Designing a nanobody against HypA

How does a binder grip a surface where greasy side chains, charges and exposed backbone lie side by side? This site on the bacterial hydrogenase maturation factor HypA sets a helix beside an isoleucine-rich strand. Covering its nonpolar parts releases water favorably, but any polar group buried along with them needs a new partner.

The HypA sequence is: MHEYSLMEDVVGAILDSLKREGVTQQGAVKEVKLKVGALDIHSSESFAQAFTSLTQGTLLEGARLDLEIVPARITCAKCGYSGDIGVGEADGHQAEPVVECPQCGEPCVVTGGRGIHPIDIIIED

The starting nanobody is: QVQLQESGGGLVQPGGSLRLSCAASGTIFVFDYMGWYRQAPGKERELVASIIWQIIKIYAESVEGRFTISRDNVKNTLYLQMNSLKPEDTAMYYCRDDETGSWGQGTQVTVSS

The two are predicted to dock like this:
Amino acid sequence: MHEYSLMEDVVGAILDSLKREGVTQQGAVKEVKLKVGALDIHSSESFAQAFTSLTQGTLLEGARLDLEIVPARITCAKCGYSGDIGVGEADGHQAEPVVECPQCGEPCVVTGGRGIHPIDIIIED
Amino acid sequence: QVQLQESGGGLVQPGGSLRLSCAASGTIFVFDYMGWYRQAPGKERELVASIIWQIIKIYAESVEGRFTISRDNVKNTLYLQMNSLKPEDTAMYYCRDDETGSWGQGTQVTVSS
């Protein structure tokens, strides 16, 4: 997982967007709402800490990060189990990760849980 | 040379909803930098929401959680879904293409009982 590299790209895109919109006042950004796929990161805590580190000295310093994890899913063809796969529960480096069904042990293909969804930025009026 | 036409404004009671539309014409490219602005009487025009590359959405704190900006690339139309409307949302609403600096003519939103 490349949490810091991913967060660098996210922070850069946000800062570029703020500059384009003419937002220049320190403290104007109140909150960043970010949804990230569970397969794209290894640790939600490390990902959030990267935000704090990478935003120091920027317009985003002090902004609250509202991080939501978009889970991946499995559906077991053998026993019918269906459930979410969270951060660190599957190898996100694989294009089609496989995990054992927690109910019957059957290998199940993990689906979903990838991508950066739209990023909401809240600025002070 | 982008031409923008807003619609969907009107008179609505507090707590109500409206959906504003901004039809864009005059270019064949997707408009990647668009926003909604509003101006109440006696006030400066202010940013309500903007969308950049379909991915980055910027909202004013006063509308957070109530308004959603979106874009339909097939219809070449920008939307503002406004829920839980308040009297302080009363204003003329303008669509803007930030790349060209073009403004629409505006659509009035009035929230009163």

Every structure and effect described here comes from a computer prediction of the interface, and none is measured. Each design edits the parent sequence, meaning the best nanobody so far. Edited residues are always the binder's, and the partners they touch are HypA's.

What happens with I58V and Y59D? Ile58 rests against Glu21, Ile121 and Ile123, while Tyr59 covers Asp120 and Ile122 and pairs its backbone with the target strand. The design scores far below the parent sequence, with no reliable binding arrangement. Lost nonpolar surface and a new negative charge near Asp120 are both plausible causes.

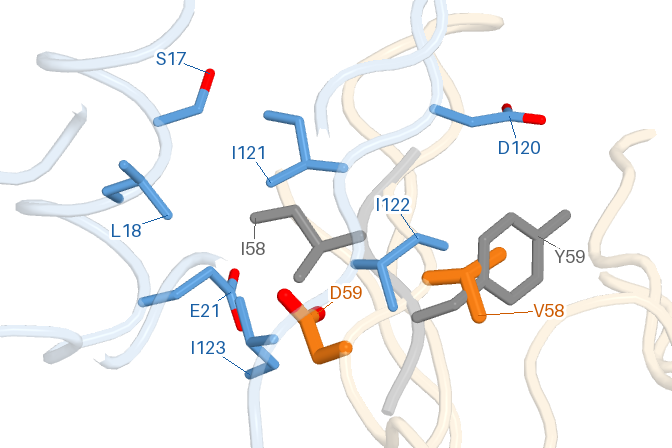
I58V and Y59D overlaid on the parent pose near Glu21, Asp120 and Ile122, with old side chains gray, new ones orange and target residues blue. Dashes in these pictures mark polar contacts in a single prediction; the discussion ignores those that don't recur across predictions.

How do the aromatic edits I52Y and I56F fare? Ile52 touches Ser17 and Glu21, and Ile56 sits among Ala13, Ser17, Ile119 and Ile121. The pair is predicted to destabilize the complex greatly, leaving the nanobody's placement uncertain. Either ring may be too bulky for its space.

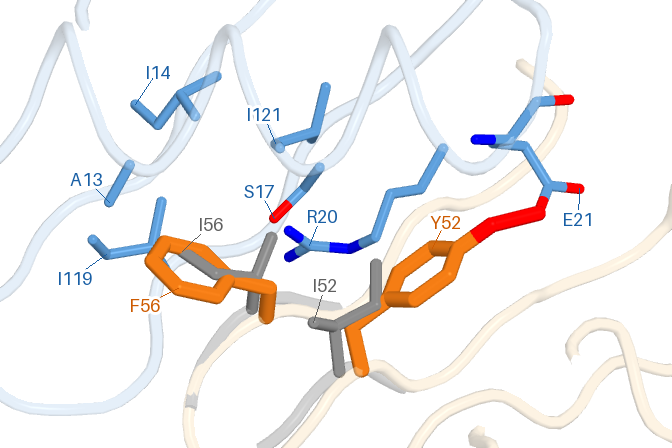
I52Y and I56F near target Ala13, Ser17 and Glu21.

What about I56Q with Y59L? Ile56 bridges helix and strand, and Tyr59 lies over Asp120 and Ile122. This design comes out far behind in the prediction. No dependable contacts emerge, but burying an amide or giving up the ring could each be costly.

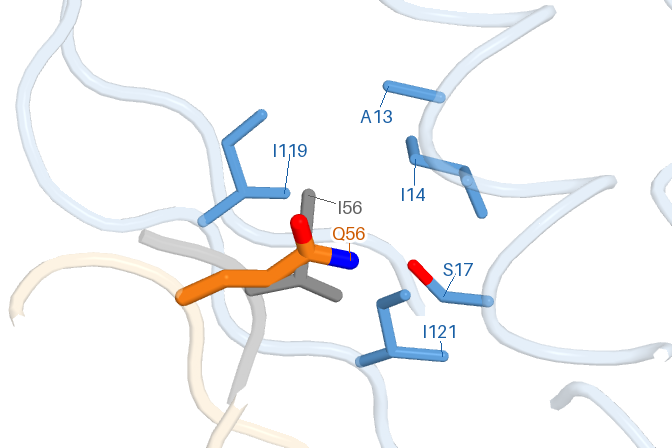
I56Q overlaid on the parent pose, among target Ala13, Ile119 and Ile121.

Does I56L alone, in that same niche between helix and strand, make a difference? It is expected to reduce affinity, and the binding geometry becomes uncertain. Leucine matches isoleucine in size and greasiness, so shape probably matters: isoleucine branches at the beta carbon, right beside the backbone.

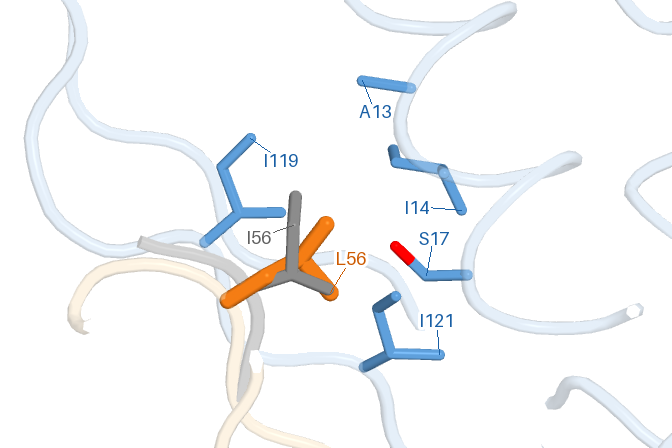
I56L beside target Ala13, Ser17, Ile119 and Ile121.

What do S50W and D98L do together? Ser50 hydrogen-bonds to Glu21, and Asp98 holds its negative charge close to that same acidic residue. The design scores below the parent sequence and finds no convincing position on HypA. Any relief of charge repulsion may be outweighed by trading a small hydrogen-bonding group for a bulky ring.

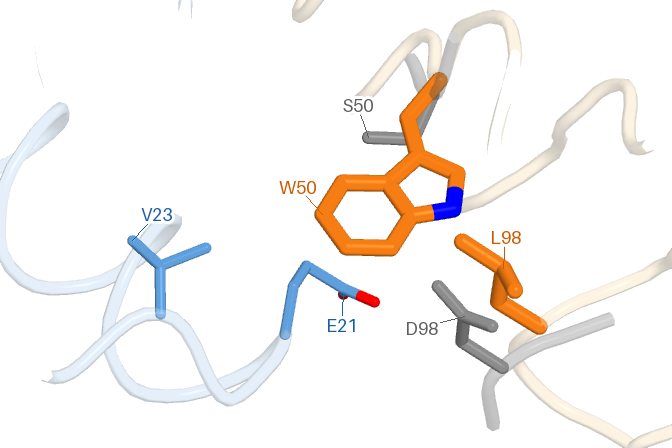
S50W and D98L near target Glu21 and Val23.

What follows from I56V and K57N? Ile56 fills the niche lined by Ala13, Ser17, Ile119 and Ile121, while Lys57 forms backbone hydrogen bonds with those two isoleucines. The edits are predicted to stabilize the complex, and both enter the parent sequence. Val56 keeps Ala13 and Ser17, though it loses the isoleucines in this model. Asn57 retains the backbone pairing and now touches and hydrogen-bonds to Asp120. That bond may supply the gain while valine preserves beta branching, but the effects cannot be separated.

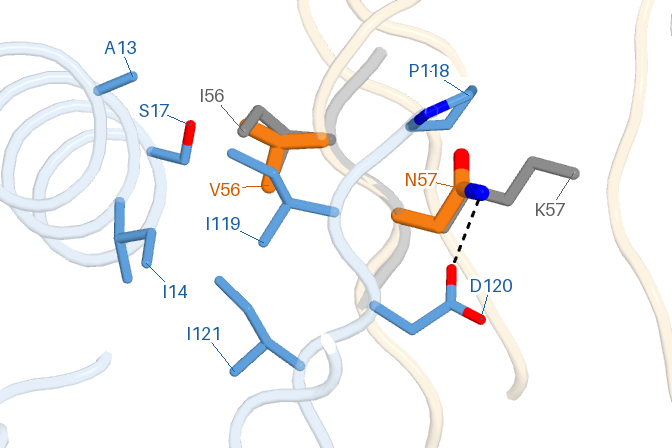
I56V and K57N near target Ala13, Ser17 and Asp120.

Where do I52S and Y59F lead? Ile52 leans on Ser17 and Glu21, and Tyr59 on Asp120 and Ile122. The combination is predicted to be very damaging. Ser52 hydrogen-bonds to Ser17, and Phe59 keeps tyrosine's contacts. Elsewhere, binder Tyr37 and Val56 gain Glu21 and Ile119 respectively, while binder Trp53 leaves Asp16. Lost helix packing or the missing tyrosine hydroxyl may matter, though the contacts hardly explain so large a drop.

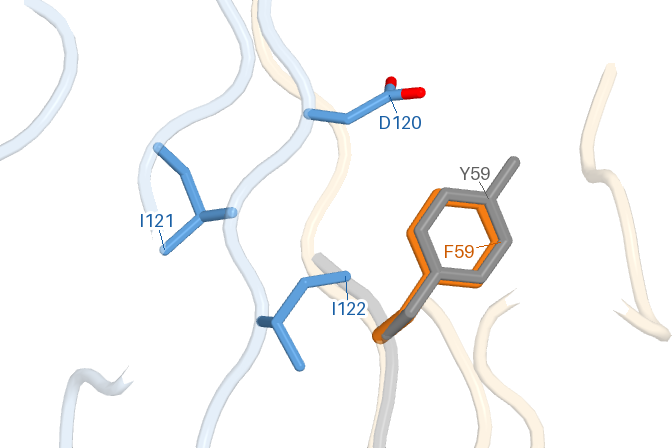
Y59F beside target Asp120, Ile121 and Ile122.

What does Y33N do, given that Tyr33 lies against Arg20? It comes out ahead in the prediction and is carried forward. Asn33 still touches Arg20. Binder Tyr37 now hydrogen-bonds to target Glu21, which gains binder Leu47 as a neighbor and loses Ile52, and binder Trp53 trades packing against Asp16 for a hydrogen bond. The smaller residue seems to let its neighbors resettle on the helix.

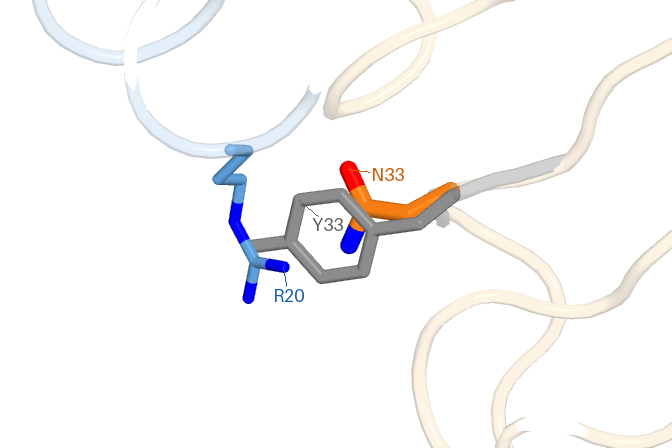
Y33N beside target Arg20.

What of W53Y with I58W? Trp53 bonds to Asp16 and rests on Arg20, while Ile58 meets Ser17, Glu21, Ile121 and Ile123. Expected affinity falls sharply, and no trustworthy arrangement appears. Tryptophan may overcrowd position 58, and tyrosine may not reproduce the bond to Asp16.

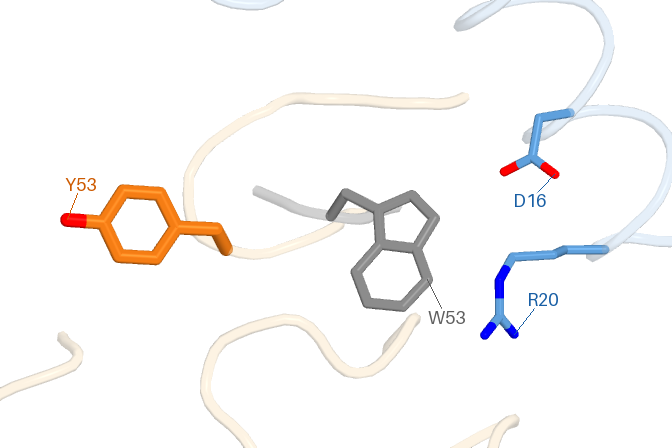
W53Y overlaid on the parent pose, near target Asp16 and Arg20.

How does the interface take S50H and N57Q? Ser50 hydrogen-bonds to Glu21, and Asn57 to Asp120 and the strand backbone. The design scores far below the parent sequence and cannot be placed with confidence. Both replacements are larger, which could spoil closely spaced polar contacts.

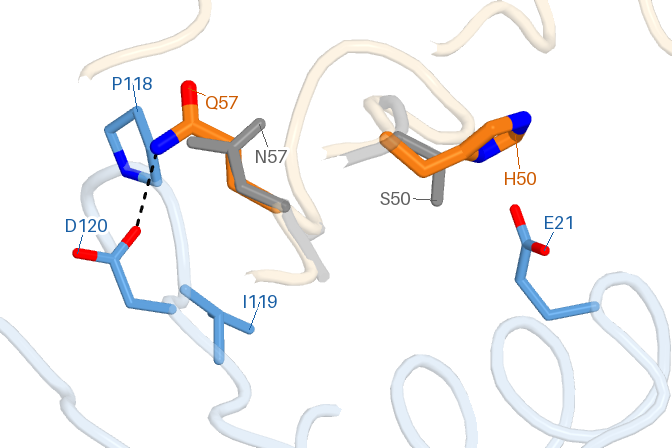
S50H and N57Q near target Glu21 and Asp120.

What comes of F31L and D98G? Phe31 has no lasting target contact, while Asp98 now forms a salt bridge with Arg20. The pair is predicted to be advantageous and joins the parent sequence. Neither new residue touches HypA consistently, so contacts do not explain the gain. Greater loop freedom, or less negative charge near an acidic surface, might contribute.

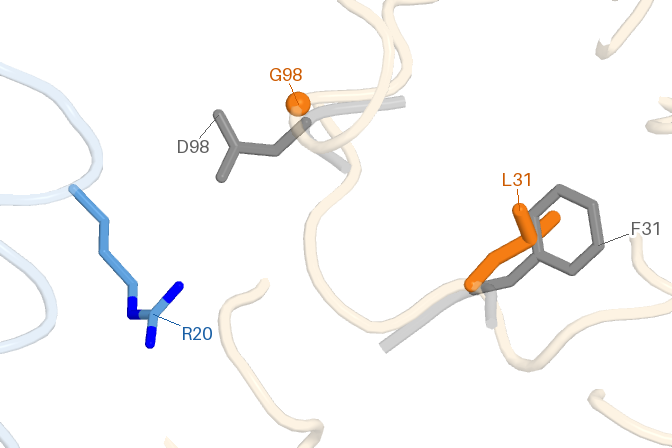
F31L and D98G with target Arg20.

And V56N with I58D? Val56 now touches Ala13, Ser17, Ile119 and Ile121, and Ile58 touches Ser17, Glu21 and Ile123. The prediction is a strongly destabilized complex of uncertain geometry. Stripping water from polar groups in this greasy seam is probably expensive, and Glu21 may repel the aspartate.

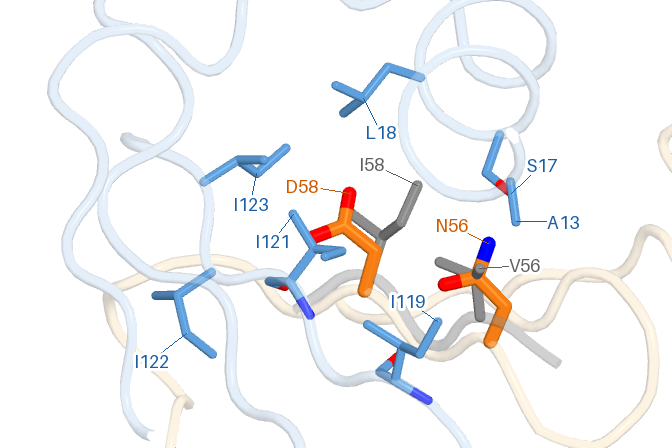
V56N and I58D overlaid on the parent pose, near target Ser17, Ile121 and Ile123.

How do Y59M and E99Q compare with the parent sequence? Tyr59 covers Asp120 and Ile122, whereas Glu99 only grazes Arg20. The design scores far below it. Met59 keeps the backbone pairing but loses the side-chain packing, and Gln99 makes no lasting contact. Target Asp125 gains contact with binder Ala60 but loses its bond to binder Glu61. The missing ring is the likelier cause.

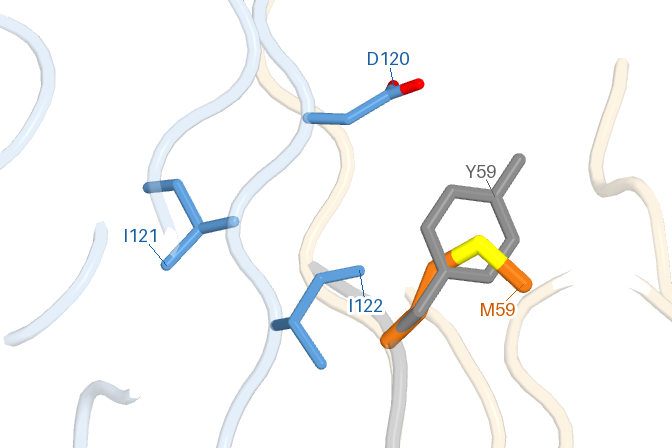
Y59M beside target Asp120 and Ile122.

What is the effect of N33Q and V56T? Asn33 now just brushes Arg20, and Val56 occupies the niche between helix and strand. The edits come out behind in the prediction. Gln33 lies against Arg20 and bonds to its backbone and to Glu21, while Thr56 bonds to Ser17 but loses Ala13. The added hydrogen bonds may not repay the cost of removing water from these groups.

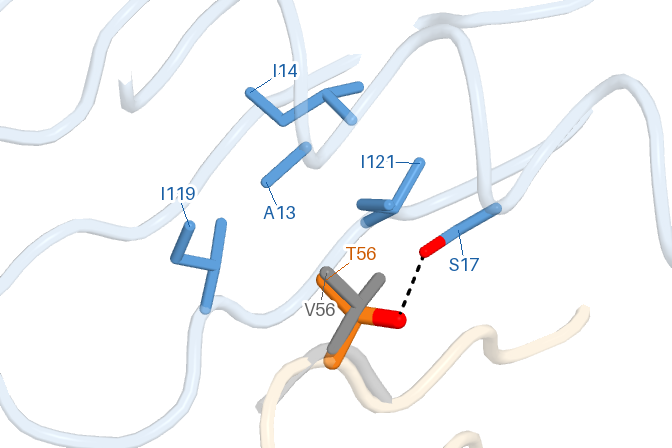
V56T among target Ala13, Ser17, Ile119 and Ile121.

Does I55W matter, where Ile55 pairs its backbone with Ile119? It is predicted to be tolerated, with essentially no change, and the parent sequence keeps isoleucine. Trp55 makes the same bond, suggesting that this position works mainly through its backbone.

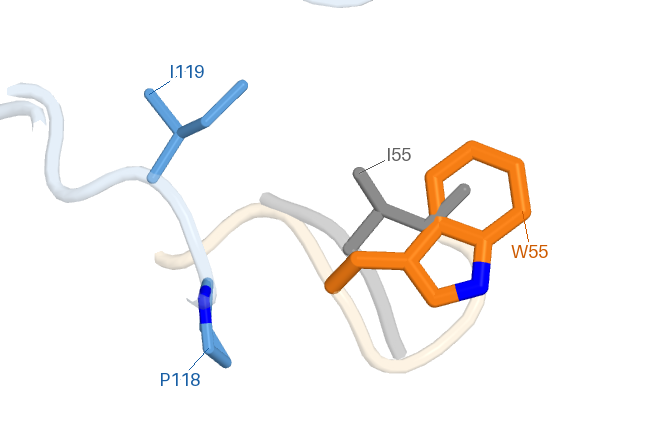
I55W beside target Pro118 and Ile119.

What if S50N replaces the serine that bonds to Glu21? The edit is expected to reduce affinity. Asn50 keeps the bond and presses against Glu21, but binder Val56 loses Ile119 and binder Ile58 loses Ser17. The extra bulk appears to nudge the loop out of its seat.

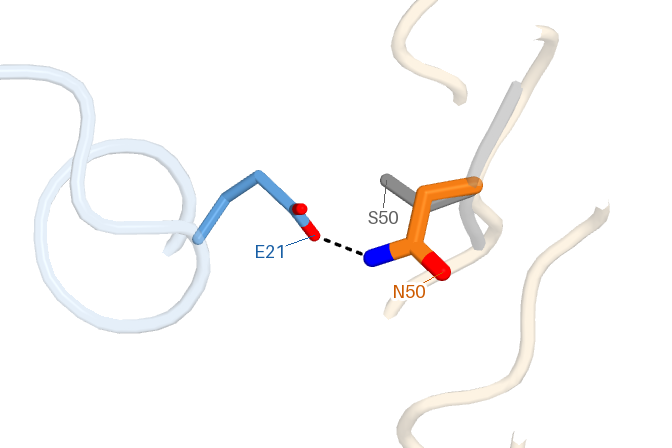
S50N beside target Glu21.

And S50H by itself, at the same Glu21 contact? It comes out far behind in the prediction. His50 also bonds to and touches Glu21, and the same neighboring contacts disappear. A rigid ring is presumably harder to accommodate than an amide.

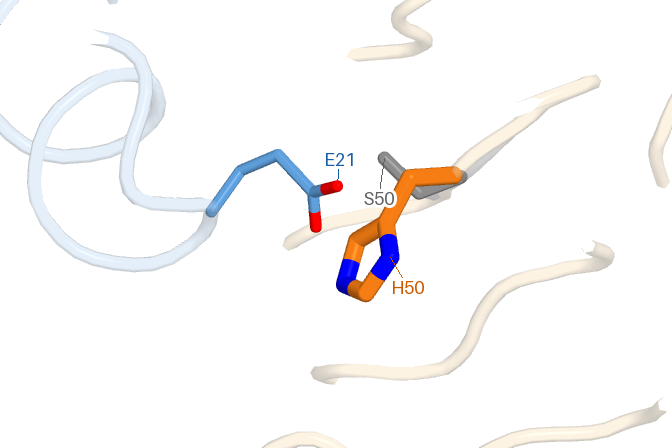
S50H beside target Glu21.

What do I55F and Y59G bring? Both original residues pair with the target's backbone, and Tyr59 also covers Asp120 and Ile122. The edits are predicted to be severely damaging, with no well-defined binding mode. Since position 55 accepts tryptophan, suspicion falls on glycine, which removes the ring and may loosen the strand.

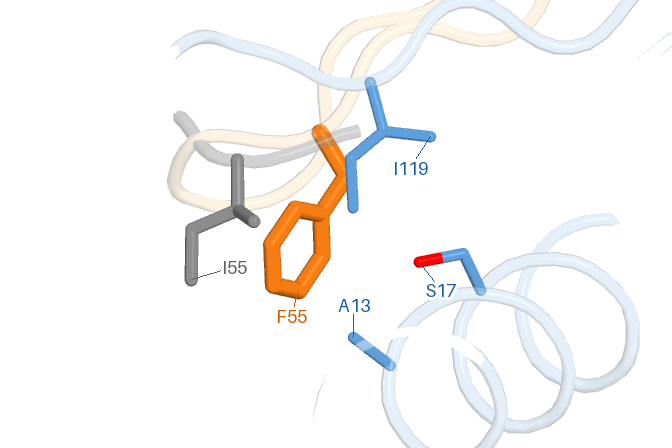
I55F overlaid on the parent pose, near target Ala13, Ser17 and Ile119.

The best design carries F31L, Y33N, I56V, K57N and D98G, and it scores far above the starting nanobody.

Its sequence is: QVQLQESGGGLVQPGGSLRLSCAASGTIFVLDNMGWYRQAPGKERELVASIIWQIVNIYAESVEGRFTISRDNVKNTLYLQMNSLKPEDTAMYYCRDGETGSWGQGTQVTVSS

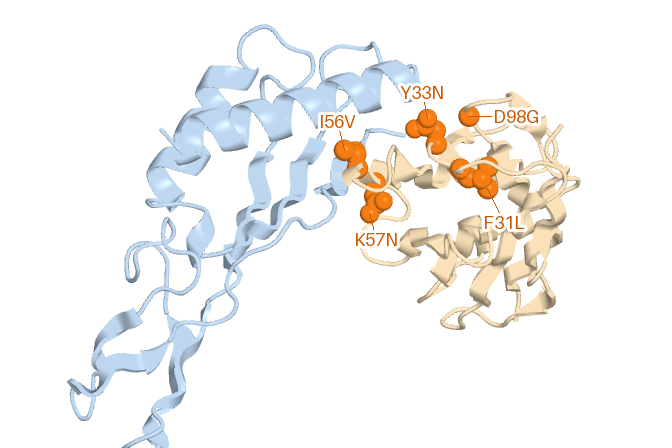
The final complex, with HypA pale blue, the nanobody pale orange and side chains that differ from the start as orange spheres.

So what does HypA want from a binder? The predictions favor a strand that pairs with target Ile119 through Ile123, using the backbone of binder positions 55, 57, 59 and 61. Between that target strand and the helix, they favor nonpolar, beta-branched side chains: valine or isoleucine at 56 and isoleucine at 58. On the strand's other face, binder Asn57 bonds to Asp120 and binder Tyr59 covers Asp120 and Ile122. Along the helix, the favored binder offers a small Ser50 and Tyr37 to Glu21, Ile52 to Ser17 and Trp53 to Arg20, with a compact Asn33 nearby. Binder Ser62 and Glu64, never edited, add polar contacts with target Asp125 and Lys33.

The predictions disfavor larger residues at 50, leucine at 56, polar or aromatic residues at 56 and 58, and replacement of Ile52 or Tyr59, although the last two lessons rest on paired edits. Above all, they favor keeping a close nonpolar fit over adding hydrogen bonds at its expense.